# Minibinder variants against AmmeMemoRadiSam system protein A

The target is bacterial AmmeMemoRadiSam system protein A.

Target sequence: MPADRNRTDHQNDAIAGLLVPIARHSIQHGLRSNSPRSIKASDLPLEIRAPGASFVTLKIGERLRGCIGTLEAHQPLGLDVNHNAYKAAFSDPRFPPLNINECGNLNIHISILTAPVPFPAQSEQDLLRQIRPKQDGLYLTYANNRATFLPSVWSIFPDPNRFVNELKIKAGLPADFWSDEIQFQRYTVIDVDAGTL

Starting binder sequence: MSFEEAFEKYQEENYMSDVELLSLEEEEKGLYRFKAKYKNFEGERLIAQAYYDEDKGFAEDWLKHEDNEDGEPYDDSDPLEKIEEDD

Structure prediction before any mutation:
């Protein structure tokens, strides 16, 4: 446990150091060129070339300024961060494209989702006993119904029963629905503060 | 602060106009769930469900095109935002 934990923390620090410049350069390029920065997967460092899912959150002071992310990994992590940083700054439907006058106050945060792993449970009560508030992101799949809550959602729904019921509602299921065919996966988030732009 | 005061600031910070509050329910003391229609900064008609916690602020649950409430979320803008602001 200690040795594996230390290697994992070292890998996360290395990954963070590689992703921060990518997020920053993506936004800087967008301000200059009004287009996403083009990056070849083969030019990425190996540590961020594997498929990964990320969210990029932008704030000015304490106010949200953009937040775009990927729920399911489908491209190299470095490309995902490049894309999400650009979209958070320029393509979030809640906000106008980032203006150069805002850059000096823009704070960048990157969230890296770990790969979801099966979360088997013999019953809903068993699921509720196993889930870890403030740590677990939870992915629900039932036939064509799908939804996920990132770990940050625990701030809204700190009670596990409520958390799971709201996830069902998000997936389009009744809040009290249960079936032995519901499949859950759990994941966590590695948070990276990229600082001011 | 009260939901009404907080919601007025939220509307300004999120460039919302033509806002119609469709529902507002206090889920627990100090925690509200609401649904609203509005125009974004480009005049696009959206419908959103979100939560307001008197201590933690707003968190968006989902955002959709006004006439597609039962459909897919609008683009990649469906993640819940960070609610807590720790200094």
């Amino acid at each position: 446990m200690p040795a594996d934990r230390n290697r994992t923390d070292h890998q996360n620090d290395a990954i963070a150091g590689l992703l921060v410049p990518i997020a920053r350069h993506s936004i800087q390029h967008g301000l200059r060129s009004n287009s996403p920065r083009s990056i070849k997967a083969s030019d990425l460092p190996l540590e961020i070339r594997a498929p990964g899912a990320s969210f990029v959150t932008l704030k000015i002071g304490e106010r949200l300024r953009g937040c775009i992310g990927t729920l399911e990994a489908h491209q190299p992590l470095g490309l995902d961060v490049n894309h999400n940083a650009y979209k958070a700054a320029f393509s979030d439907p809640r906000f106008p494209p980032l203006n150069i006058n805002e850059c000096g106050n823009l704070n960048i945060h990157i969230s890296i989702l770990t790969a979801p792993v099966p979360f088997p449970a013999q019953s809903e009560q068993d699921l509720l006993r196993q889930i870890r508030p403030k740590q677990d992101g939870l992915y629900l799949t039932y036939a064509n119904n799908r939804a996920t809550f990132l770990p940050s959602v625990w701030s809204i729904f700190p009670d596990p029963n409520r958390f799971v019921n709201e996830l069902k509602i998000k997936a389009g299921l009744p809040a009290d629905f249960w079936s032995d065919e519901i499949q859950f996966q759990r994941y966590t988030v590695i948070d990276v503060d990229a600082g001011t732009l | 602060m009260s939901f009404e005061e907080a919601f007025e600031k939220y509307q300004e910070e999120n460039y919302m106009s033509d806002v119609e509050l469709l529902s507002l329910e206090e889920e627990e003391k100090g925690l509200y769930r609401f649904k609203a229609k509005y125009k974004n900064f480009e005049g696009e008609r959206l419908i959103a469900q979100a939560y307001y916690d008197e201590d933690k602020g707003f968190a968006e649950d989902w955002l959709k095109h006004e006439d597609n409430e039962d459909g897919e979320p609008y683009d990649d803008s469906d993640p819940l935002e960070k609610i807590e602001e720790d200094d």

All structures and binding outcomes here are computed predictions, untested by experiment.

## Glu60Ala

After Glu60Ala, the binder shows a loss in predicted affinity relative to the starting design. Glu60, on strand 4, forms a salt bridge with the target's Arg94. Alanine cannot pair with that charge, which may explain why the variant has no reliable docking position. Glu60 stays.

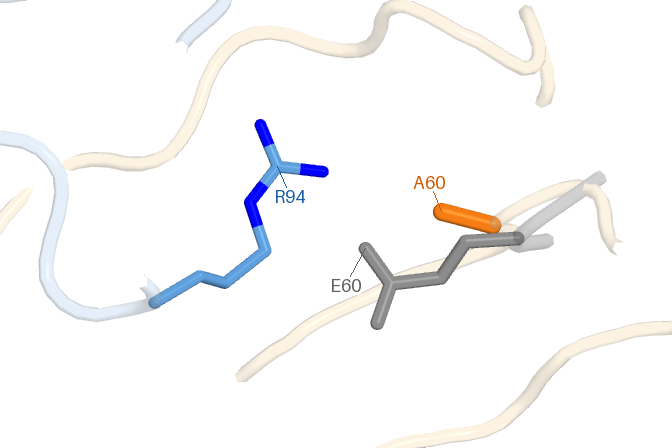
Glu60Ala, with the old side chain in gray, the new one in orange and the target's Arg94 in blue. Dashes in these pictures mark polar contacts in a single prediction; some don't hold up in repeat predictions, and the text doesn't count them.

## Glu13Asn and Asp75Val

If Glu13Asn and Asp75Val are introduced, the predicted verdict for binding is a large improvement. Position 13, on helix 1, touches the target's Arg63 either way. On strand 5, Asp75 has no consistent partner, whereas valine rests against the target's Arg94. The binder also shifts, bringing its Leu63 against Arg94 and its Asp61 into a salt bridge with target Lys170. Neither mutation can be credited alone, and both are carried forward.

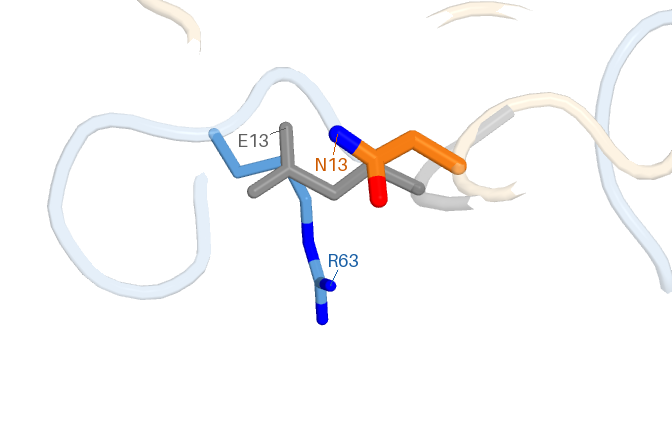
Glu13Asn beside the target's Arg63.

## Leu46Val

Relative to the best design so far, Leu46Val is predicted to bind far worse. Leu46, on strand 3, only grazes the target's Pro93, and the shorter valine makes no lasting contact. Since other binder residues gain contacts, the interface changes do not explain so large a drop. Leu46 stays.

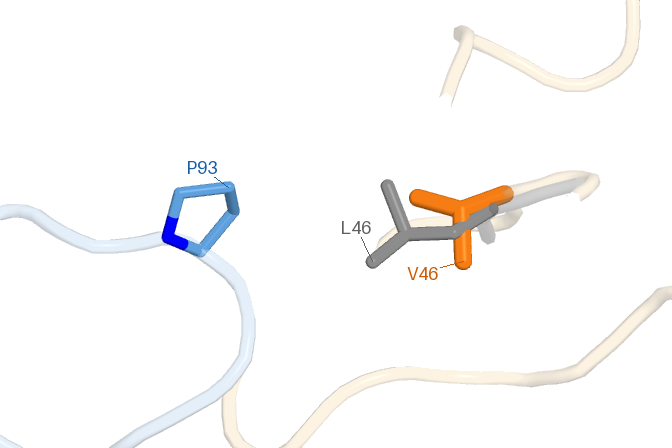
Leu46Val near the target's Pro93.

## Asp78Gln

After Asp78Gln, the binder shows a large gain in predicted affinity. This loop aspartate forms a salt bridge with the target's Arg94. Glutamine instead lies against both Arg94 and target Cys67, hydrogen bonding to the arginine and to the cysteine's backbone. Its longer reach and an amide that both donates and accepts hydrogen bonds plausibly let it link the two. Gln78 is carried forward.

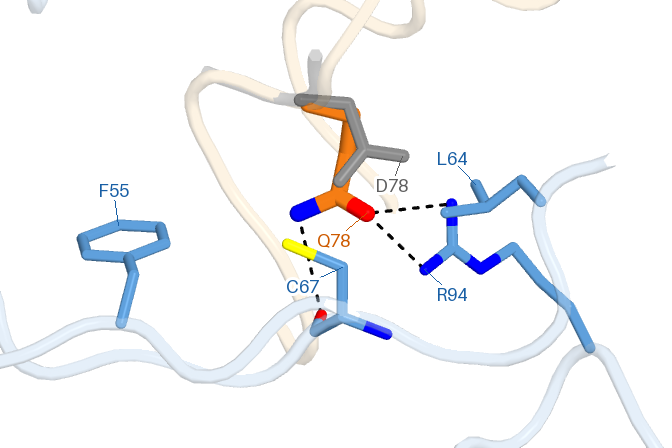
Asp78Gln among the target's Phe55, Leu64, Cys67 and Arg94.

## Asn14Asp and Asp76Trp

If Asn14Asp and Asp76Trp are introduced, binding is expected to suffer severely. Position 14, on helix 1, loses its light touch on the target's Arg94 and Phe95. On strand 5, tryptophan reaches target Cys67 and Arg94 but gives up aspartate's contact with Leu71 and salt bridge to Lys170. That lost charge pair may matter, though either mutation could be responsible. Neither is kept.

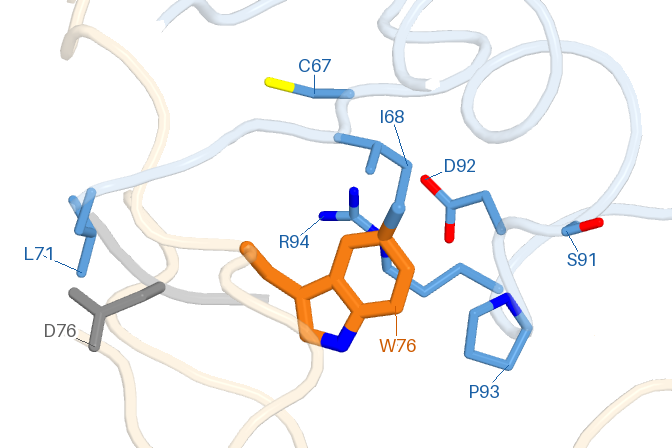
Asp76Trp with target residues including Cys67, Leu71 and Arg94.

## Leu46Tyr and Asp61His

Relative to the best design so far, Leu46Tyr with Asp61His is expected to bind much worse. Tyrosine meets the target's Pro93 more fully than leucine does. On strand 4, histidine touches target Phe149 and Lys170, with a backbone hydrogen bond to the lysine in place of a salt bridge. The added packing may not repay the lost charge, but the two effects cannot be separated. Both mutations are dropped.

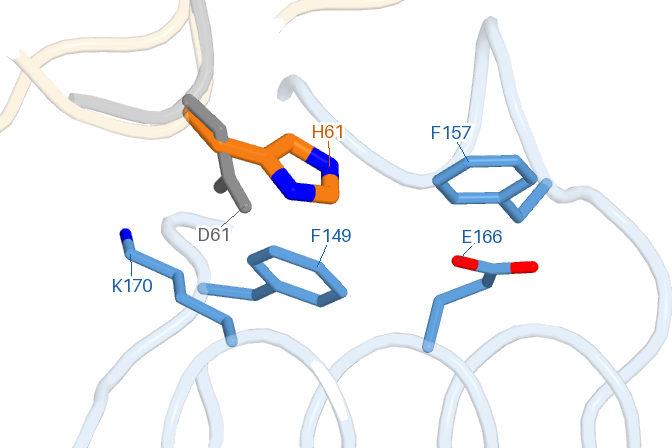
Asp61His with the target's Phe149, Phe157, Glu166 and Lys170.

## Ser77Met

After Ser77Met, modelled affinity falls. The loop serine touches the target's Leu150 and hydrogen bonds to Lys170, while methionine settles against target Phe149 and Val153. That hydrophobic contact appears to be a poor trade for a small side chain with a polar bond. Ser77 stays.

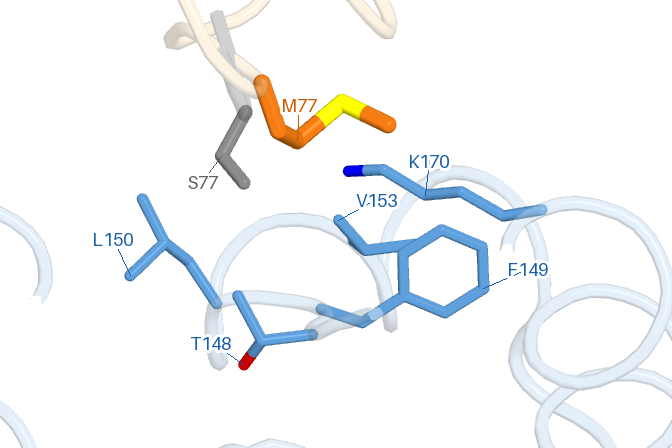
Ser77Met with target residues including Phe149, Leu150, Val153 and Lys170.

## Leu63Lys

If Leu63Lys is introduced, the prediction is a major impairment of binding. Leu63, on strand 4, leans on the target's Arg94, and with lysine no dependable bound arrangement emerges. Placing one positive charge beside another is a likely cause. Leu63 stays.

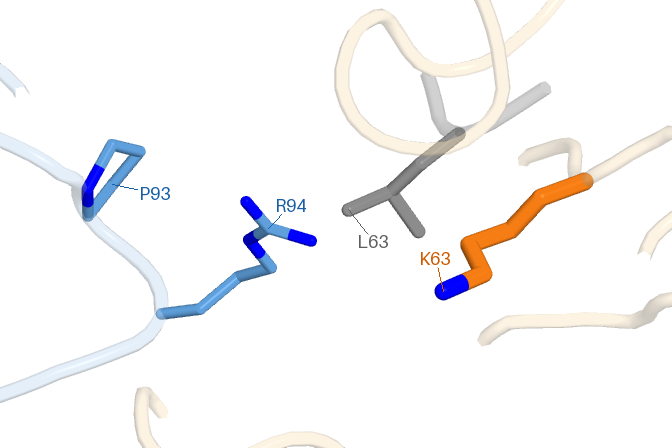
Leu63Lys beside the target's Pro93 and Arg94.

## Phe41Tyr

Relative to the best design so far, Phe41Tyr is predicted to bind about the same. The loop phenylalanine lies along the target from Pro93 to Pro97. Tyrosine covers only Phe95, Pro96 and Pro97, suggesting that either ring supplies the packing that matters. Phe41 stays.

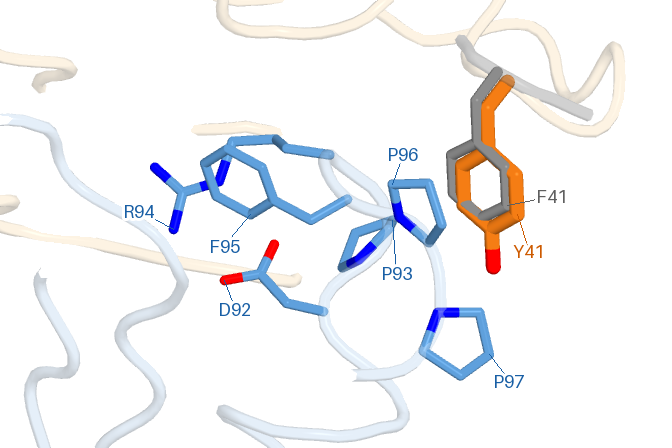
Phe41Tyr along the target's Asp92 to Pro97.

## Asn14Asp and Asn40Tyr

After Asn14Asp and Asn40Tyr, predicted affinity drops sharply. Asn14 brushes the target's Arg94 and Phe95, while Asn40, on strand 2, hydrogen bonds to the backbone of target Pro93. The variant cannot be placed with confidence, so its contacts are unknown. Asn14Asp also appears in an earlier steep loss, but never alone, leaving the blame open. Neither mutation is kept.

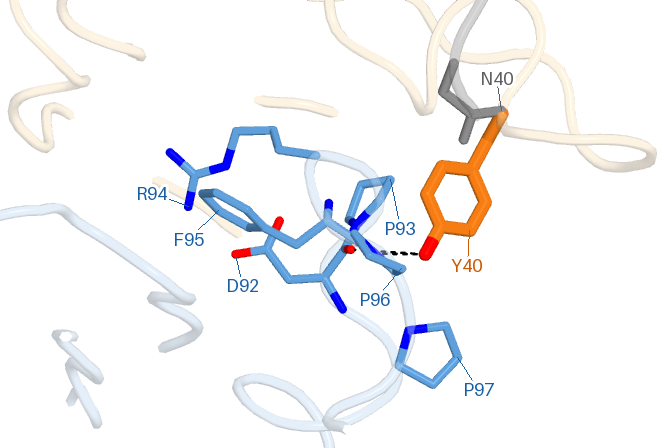
Asn40Tyr beside the target's Asp92 to Pro97.

## Tyr51Met and Ser77Lys

If Tyr51Met and Ser77Lys are introduced, the computed verdict is much weaker binding. On strand 3, methionine keeps tyrosine's contact with the target's Phe157 and adds Ile156, but loses the hydrogen bond to Glu166. Lysine gives up serine's bond to target Lys170 and only skims Phe55. The binder shifts, perhaps because both polar anchors are gone. Both mutations are dropped.

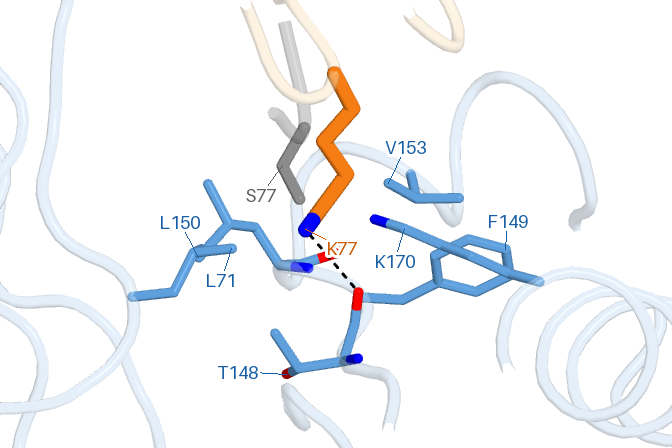
Ser77Lys with target residues including Leu150 and Lys170.

## Tyr74Met and Gln78Ile

Relative to the best design so far, Tyr74Met with Gln78Ile is predicted to bind worse. Position 74, on strand 5, touches the target's Pro93 either way. Isoleucine turns to target Phe149 and Val153 and cannot make glutamine's hydrogen bonds to Cys67 and Arg94. Those bonds are a plausible cost, although methionine may contribute. Neither mutation is kept.

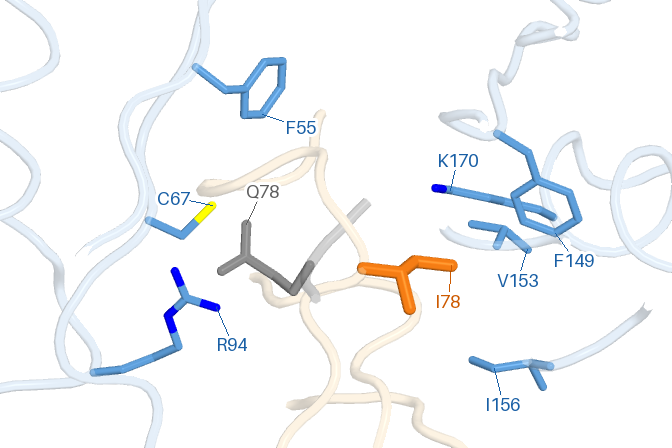
Gln78Ile with target residues including Cys67, Arg94, Phe149 and Val153.

## Tyr74Leu

After Tyr74Leu, the binder gains predicted affinity over the best design so far. Leucine preserves the contact with the target's Pro93, and the binder's neighboring Val75 now reaches that proline too. A more compact side chain may fit better here, though the same Val75 contact appears in several losing variants and is no full explanation. Leu74 is carried forward.

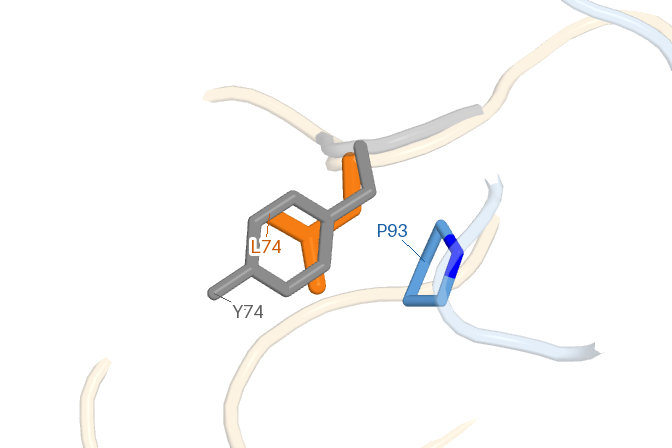
Tyr74Leu beside the target's Pro93.

## Leu63Phe

If Leu63Phe is introduced, binding is predicted to weaken greatly. The ring keeps leucine's contact with the target's Arg94 and adds Pro93, but the binder's Val75 loses touch with both. The extra bulk may crowd out a useful neighbor. Leu63 stays.

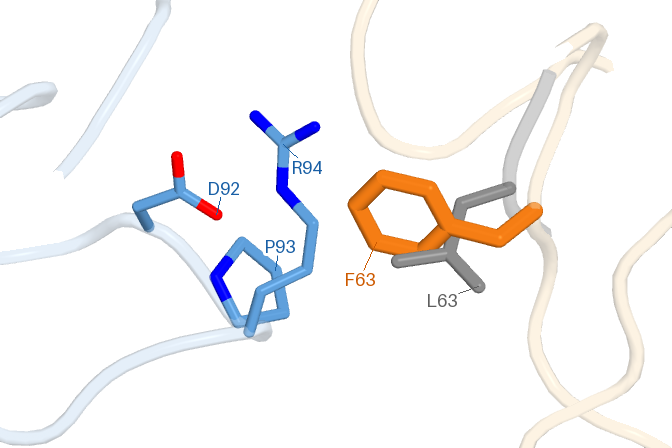
Leu63Phe with the target's Asp92, Pro93 and Arg94.

## Pro79Asn

Relative to the best design so far, Pro79Asn is expected to bind worse. The loop proline nestles against the target's Leu64 and Cys67, whereas asparagine hydrogen bonds to target Thr57. The new bond seems not to make up for proline's packing, or perhaps its rigidity. Pro79 stays.

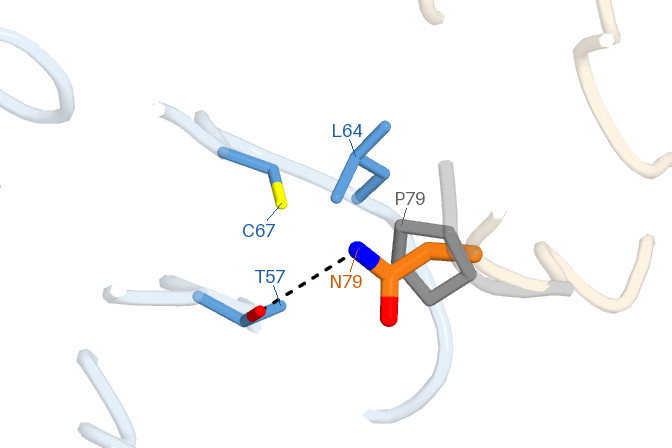
Pro79Asn with the target's Thr57, Leu64 and Cys67.

## Tyr15Lys and Tyr51Trp

After Tyr15Lys and Tyr51Trp, the binder shows a large loss in computed affinity. At loop position 15, lysine retains contact with the target's Pro96 but loses Phe95. Tryptophan still touches target Phe157 and Glu166, but without tyrosine's hydrogen bond to the glutamate. Either loss could matter, and both tyrosines stay.

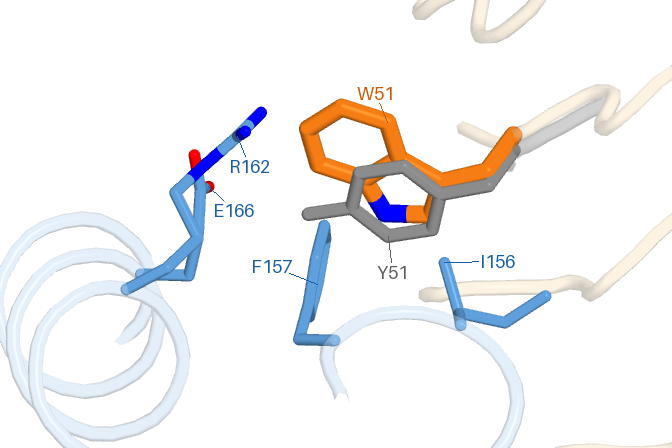
Tyr51Trp with the target's Ile156, Phe157, Arg162 and Glu166.

## Val75Tyr and Gln78Glu

If Val75Tyr and Gln78Glu are introduced, the expected result is far poorer binding. Tyrosine stays on the target's Pro93 but exchanges Arg94 for Ile68. Glutamate touches target Phe55, Cys67 and Leu150 without glutamine's hydrogen bonds. Leaving Arg94 at both positions and placing a charge in largely nonpolar surroundings could each be costly. Neither mutation is kept.

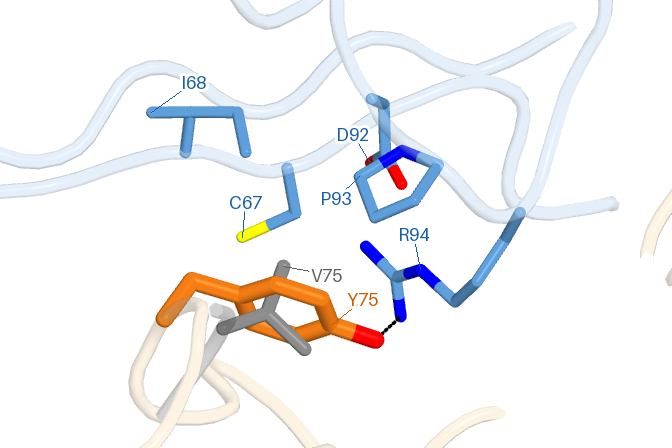
Val75Tyr with target residues including Ile68, Pro93 and Arg94.

## Glu13Asn, Tyr74Leu, Asp75Val and Asp78Gln together

The best design overall carries these four mutations. It is predicted to bind far better than the start, with a confidently modelled interface.

Final binder sequence: MSFEEAFEKYQENNYMSDVELLSLEEEEKGLYRFKAKYKNFEGERLIAQAYYDEDKGFAEDWLKHEDNEDGEPLVDSQPLEKIEEDD

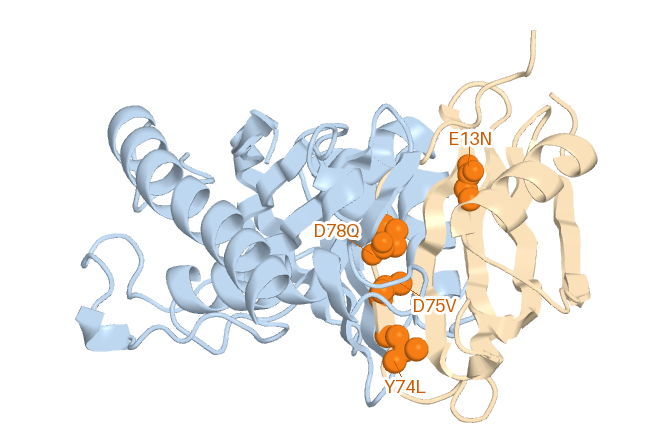
The whole final complex, with the target in pale blue, the binder in pale orange and side chains that differ from the start as orange spheres.

## What this target wants from a binder

The predictions favor a binder that wraps the target's loop from Pro93 to Pro97. Around the target's Arg94, the binder supplies a negative charge at Glu60, a hydrogen-bonding amide at Gln78 and moderately sized hydrophobic side chains at Leu63 and Val75. Binder Leu74 and Asn40 meet Pro93 through packing and a bond to its backbone, while aromatic rings at binder positions 15 and 41 cover Phe95 and Pro96. Phenylalanine and tyrosine serve about equally at 41.

Elsewhere, the favored binder offers Asp61, Asp76 and a small polar Ser77 to the target's Lys170, a Tyr51 hydrogen bond to target Glu166, and Pro79 against target Leu64 and Cys67.

The predictions argue against a positive charge or an aromatic ring at binder position 63, shortening Leu46, and trading hydrogen bonds or salt bridges for hydrophobic bulk. They favor new contacts that leave the main anchors in place.